The target is a DUF4314 domain-containing protein from Bacillota.

Target sequence: MNNFPSKDTVERIRKQYPTGTRVELVHMNDPYSKLRPGDQGTVDFVDDTGTIFCSWDIGSSLGVVYGEDAVRKL

Starting minibinder sequence: SREEAVALIRGLRFEVAGKTFSLSEENAERILLIFEWALKEGKSKATIILFIRRKVLSQHRKISDEELGSLAREILEILLANQ

All structures and outcomes here are computed rather than measured, and real binding may differ.

Trial 1 makes the mutation T47H in the starting binder, the initial reference, and is predicted to be strongly deleterious. On helix 3, both threonine and histidine lie against target E68 and hydrogen-bond to it. The contacts leave the drop unexplained, though the larger ring may fit poorly here.

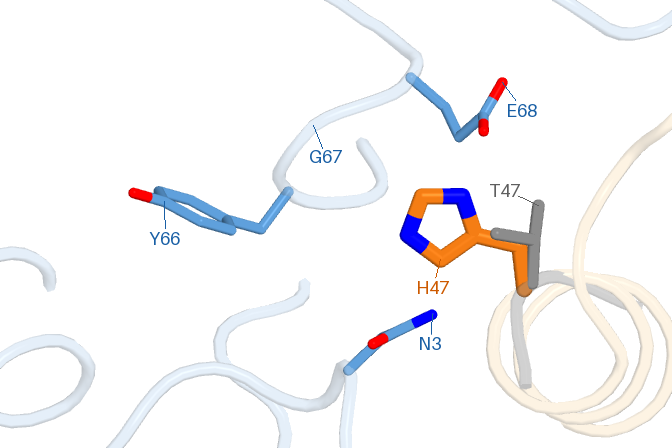
T47H near target G67 and E68, with the old side chain gray, the new one orange and target residues blue. The close-ups each come from a single predicted structure, whose polar contacts are dashed; some don't hold up in repeat predictions, and the text doesn't count them.

Trial 2, L50S+R53N, ranks far lower than the reference. On helix 3, binder L50 rests against target F4, T49 and V65, whereas serine reaches only V65. Asparagine gives up the salt bridge from binder R53 to target D47, and binder L57 also parts from target F45. Lost hydrophobic burial and lost charge pairing are both plausible causes, but their shares cannot be separated.

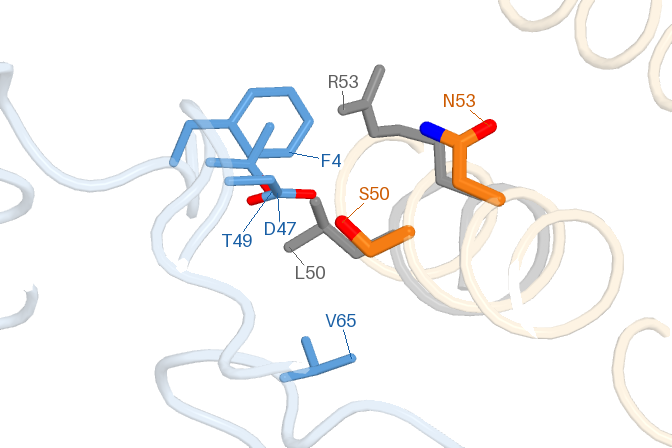
L50S+R53N with target F4, D47, T49 and V65.

In trial 3, I34W+L76M is expected to hurt. Tryptophan on helix 2 keeps the isoleucine's contact with target Y32 and adds a hydrogen bond to target D30, while binder R54 loses touch with target G63. Position 76, on helix 4, has no consistent target contact with either side chain. A new hydrogen bond, then, does not guarantee a better design.

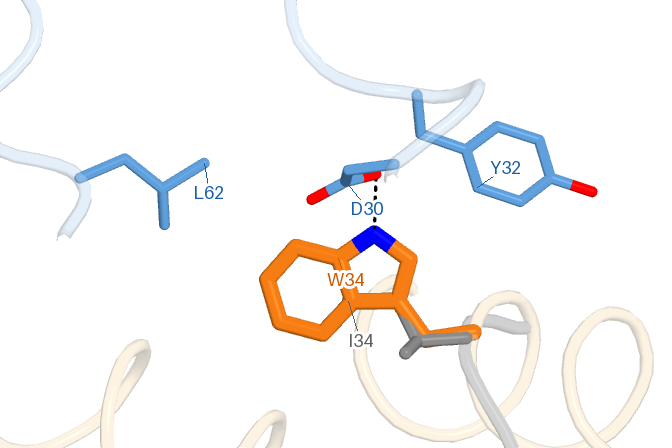
I34W beside target D30, Y32 and L62.

Trial 4 introduces I49D, and the modelled interface deteriorates. Either side chain at this helix 3 position only grazes target F4, but the salt bridge between binder R53 and target D47 disappears. The new carboxylate, a helical turn from that arginine, may compete for its charge.

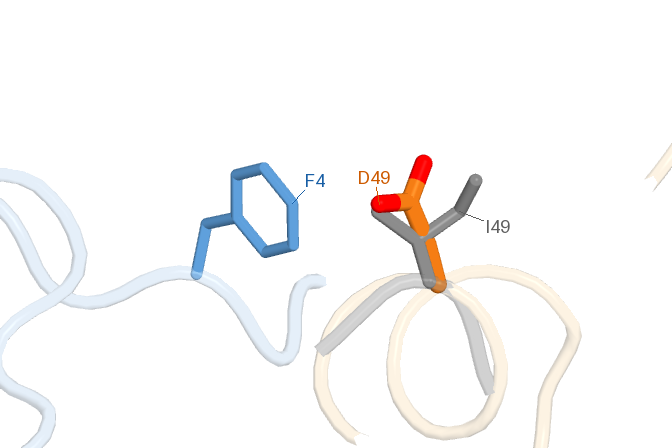
I49D next to target F4.

Trial 5, K45M+S58H, is predicted to be highly deleterious. In the reference, these helix 3 residues both meet the target: binder K45 touches target M1, and the backbone of binder S58 hydrogen-bonds to target S61. The variant cannot be placed reliably on the target, so its contacts are unknown. Crowding by histidine is conceivable, but either mutation could be responsible.

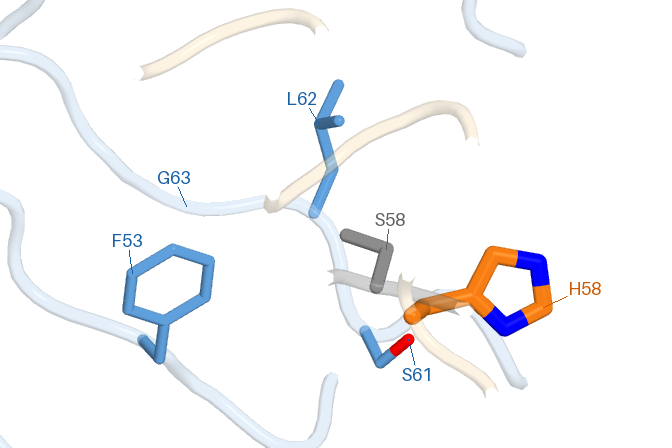
S58H, with the variant laid onto the reference pose, near target F53, S61, L62 and G63.

With R61E+D65I in trial 6, predicted binding is essentially unchanged. Binder loop residue R61 forms a salt bridge with target D44, leans on target F45 and hydrogen-bonds to the backbone of target S61; glutamate offers only a hydrogen bond to that serine. On helix 4, isoleucine replaces an acid close to target D48 and touches target F45. Smaller shifts follow elsewhere, including a salt bridge from binder K55 to target D30. Gains and losses may cancel, and the starting design remains the reference.

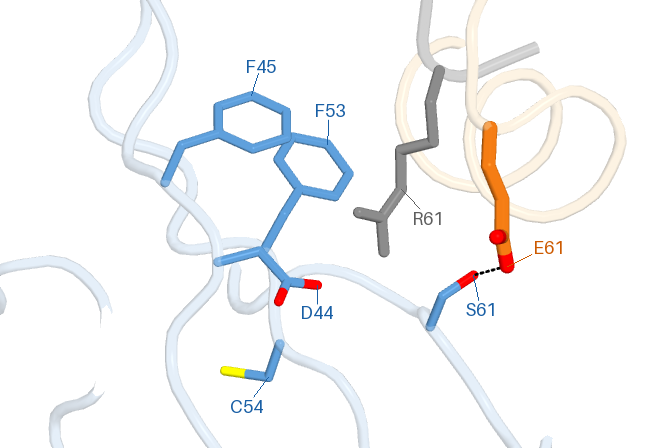
R61E among target D44, F45 and S61.

Trial 7, L57T, is predicted to be beneficial and becomes the reference. Leucine on helix 3 contacts target F45 and F53, while threonine touches only the latter. A smaller, partly polar side chain may sit more comfortably beside these rings, although the contacts alone do not account for the gain.

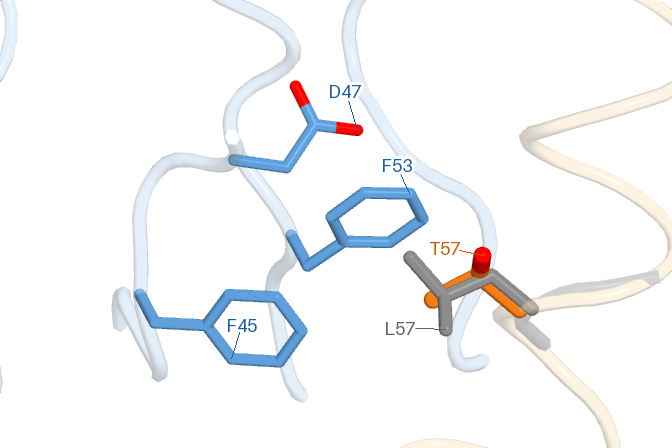
L57T with target F45, D47 and F53.

In trial 8, W37Y improves the modelled interface and is carried forward. Tyrosine on helix 2 lies against target N29 and P31, as tryptophan does, and adds a hydrogen bond to that asparagine. Binder I34, F51 and R61 also gain contacts with target D30, N29 and S61, respectively. An aromatic face suits proline, and the slimmer ring may let its neighbours settle closer.

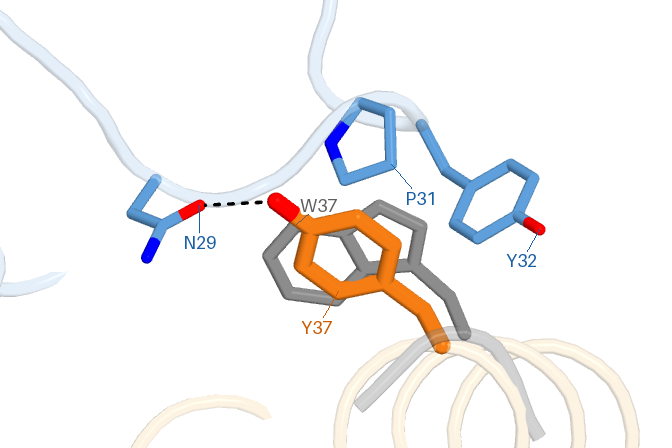
W37Y beside target N29, P31 and Y32.

Trial 9, T47V, is predicted to be neutral and is not kept. In this reference, threonine simply rests against target E68, and the similarly shaped valine does the same. Together with the histidine result, this suggests that compact size matters more here than a hydroxyl group.

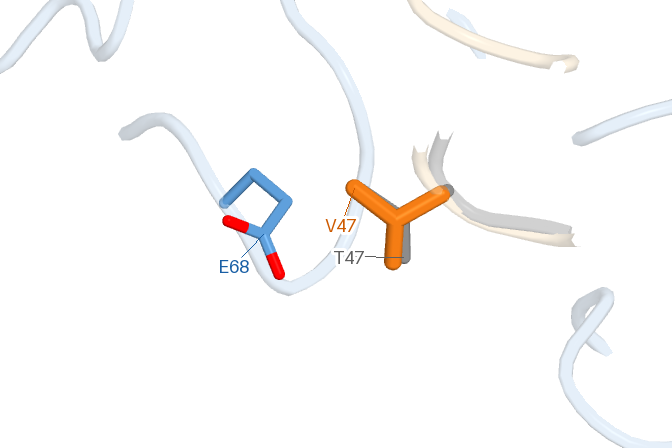
T47V next to target E68.

Trial 10 combines Y37L+R61L, and predicted binding is sharply reduced. Binder L37 still touches target P31 but loses the tyrosine's hydrogen bond and packing with target N29. Binder L61 cannot replace the salt bridge to target D44 and only brushes target F45 and S61. Both sites lose polar partners, so either could contribute to the decline.

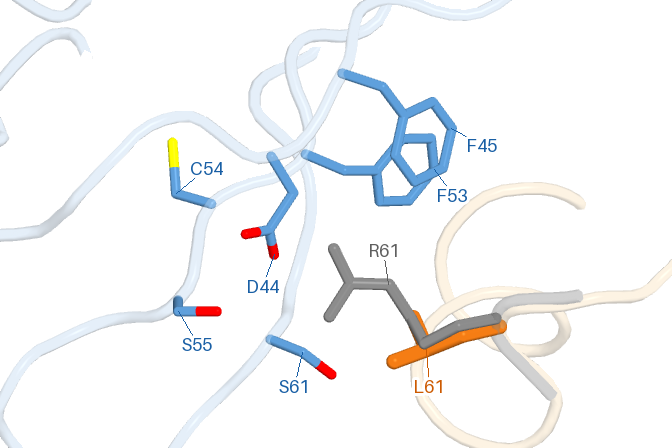
R61L among target D44, F45 and S61.

Trial 11, K45Q+R54Y, ranks far lower. Binder K45 has no lasting target contact in this reference, but R54, on helix 3, is deeply engaged. It hydrogen-bonds to the backbones of target N29 and G63, pairs with target D69 and lies along target F53, L62 and V65. The variant has no dependable predicted placement. Losing arginine's charge and hydrogen-bond donors is the likelier cause, though that mutation is not tested alone.

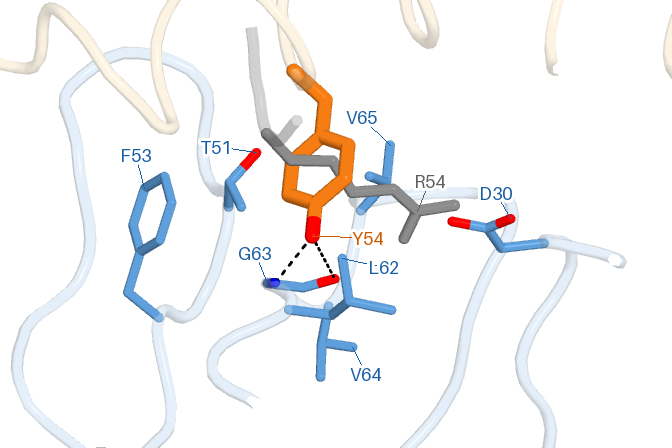
R54Y with target F53, L62, G63 and V65.

In trial 12, Y37Q is expected to hurt badly. Glutamine holds none of the tyrosine's contacts with target N29 and P31, and the salt bridge from binder R53 to target D47 is also lost. Because glutamine can form hydrogen bonds too, this single mutation points to the ring's broad packing surface as the important feature.

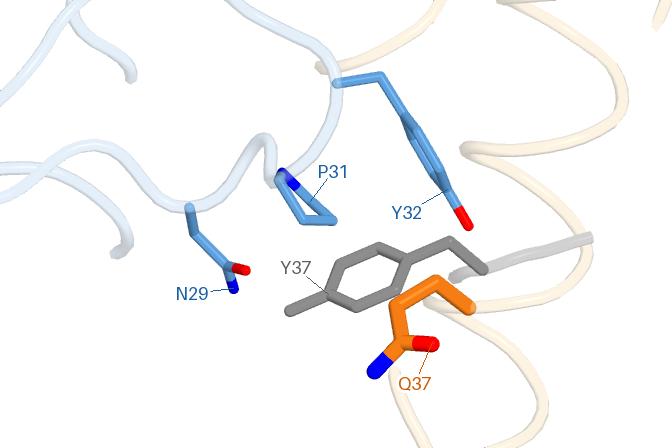
Y37Q near target N29, P31 and Y32.

Trial 13, Y37F+R61Y, ranks lower. Phenylalanine preserves the packing against target N29 and P31 but lacks the hydrogen bond. Binder Y61 trades the salt bridge with target D44 for a hydrogen bond, bonds to the backbone of target C54 and spreads over target F45 and F53. The added contacts apparently fail to offset the missing hydroxyl, the missing charge or both.

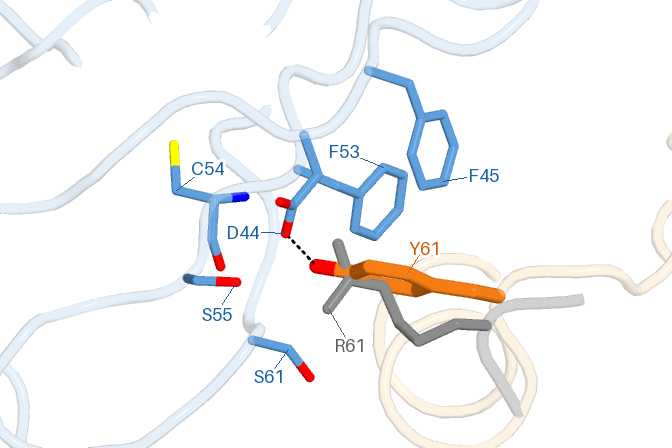
R61Y among target D44, F45, F53, C54 and S61.

With A46L in trial 14, predicted binding is about the same, and the reference stands. Alanine, near the start of helix 3, touches target N3 and F4. Leucine extends this to target N2, but the extra reach brings no clear benefit.

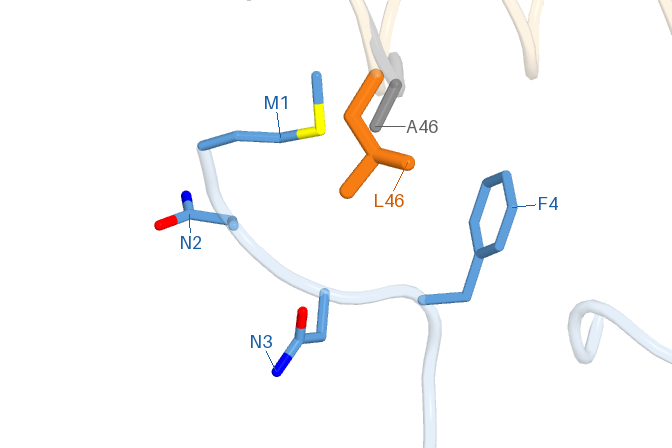
A46L beside target M1, N2, N3 and F4.

Trial 15, A17E+A46I, is expected to help, and both mutations enter the reference. Isoleucine keeps the contacts with target N3 and F4 and adds target M1, while binder loop position 17 has no stable target contact before or after. Isoleucine's branching may suit the target's N-terminus better than leucine's, but an indirect contribution from the glutamate cannot be excluded.

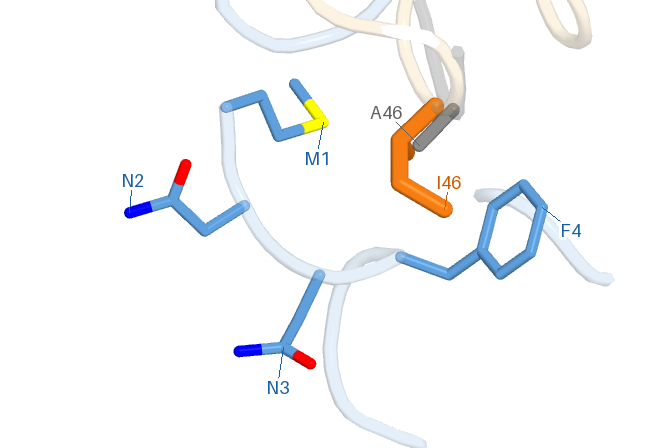
A46I beside target M1, N2, N3 and F4.

Trial 16, K55D+L68S, ranks higher and becomes the reference. On helix 3, binder K55 pairs with target D30 and touches target L62; aspartate gives up both and puts like charges together. Position 68, on helix 4, makes no regular target contact in either form. The local contacts therefore do not explain the gain. Elsewhere, binder R30 and R53 acquire salt bridges to target D30 and D48, respectively, while binder F51, R53 and R54 shed some packing. The rearranged charge pairs may outweigh the losses, but neither mutation can be credited alone.

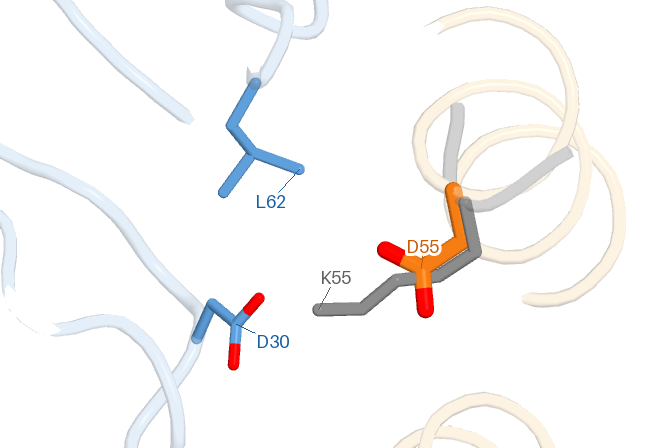
K55D near target D30 and L62.

In trial 17, R30K is predicted to be neutral and is not adopted. Lysine on helix 2 maintains the salt bridge to target D30 and touches target Y32, while binder I34 loses that tyrosine and binder S58 loses its hydrogen bond to target G63. Either positive side chain seems to serve.

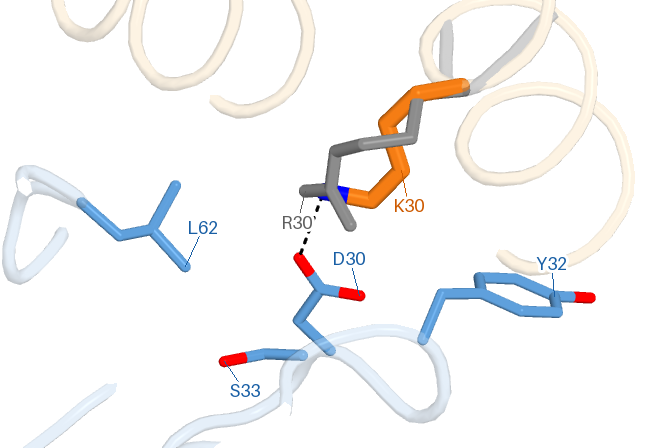
R30K with target D30 and Y32.

Trial 18, Y37W, ranks about level with the reference, so tyrosine stays. Tryptophan covers target N29 and P31 without the hydrogen bond; binder F51 gains contact with target V65, and binder K43 loses its packing against target E68. Tyrosine's advantage in trial 8 thus appears to depend on the surrounding sequence, and its hydrogen bond looks dispensable here.

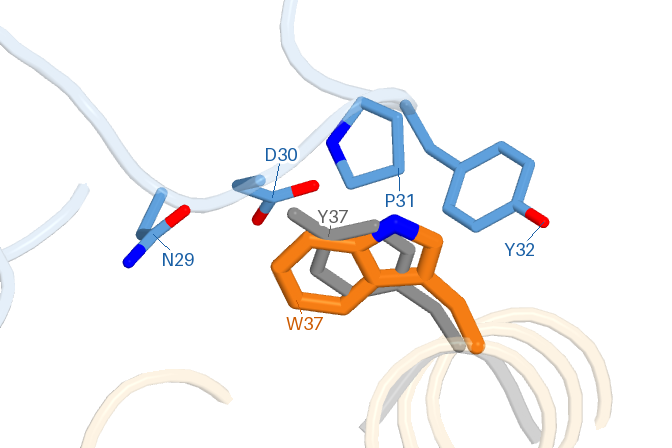
Y37W beside target N29, D30, P31 and Y32.

The best design overall is the reference from trial 16, carrying A17E+W37Y+A46I+K55D+L57T+L68S. It ranks far higher than the start, and its interface is predicted with confidence.

Final sequence: SREEAVALIRGLRFEVEGKTFSLSEENAERILLIFEYALKEGKSKITIILFIRRDVTSQHRKISDEESGSLAREILEILLANQ

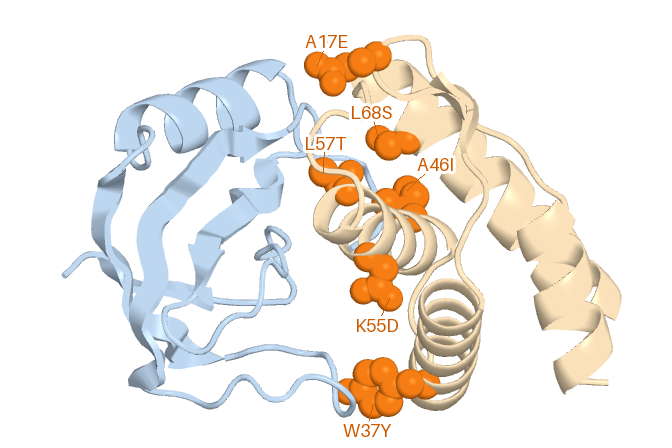
The final complex, with the target pale blue, the binder pale orange and side chains that differ from the start as orange spheres.

For this target, the predictions favor an interface built around binder helix 3, with positive side chains facing the target's acids. Binder R54 pairs with target D30 and D69 while bonding to the backbone of target N29, and binder R53 meets target D47 and D48. Outside that helix, binder R61 pairs with target D44, and arginine or lysine at binder position 30 with target D30.

For packing, they favor binder L50 against target F4, T49 and V65, binder L33 and I34 against target Y32, and tyrosine or tryptophan at binder position 37 over target N29 and P31. Compact residues suit binder positions 47 (threonine or valine) and 57 (threonine). Binder I46 and D55 belong to the best design, though each is favored only as part of a pair.

The predictions argue against histidine at binder position 47, aspartate at 49 and giving up the ring at 37. On the evidence of paired mutations, replacing binder L50, R53, R54 or S58, or enlarging I34, also looks risky. Extra contacts alone are a poor guide to what is expected to help.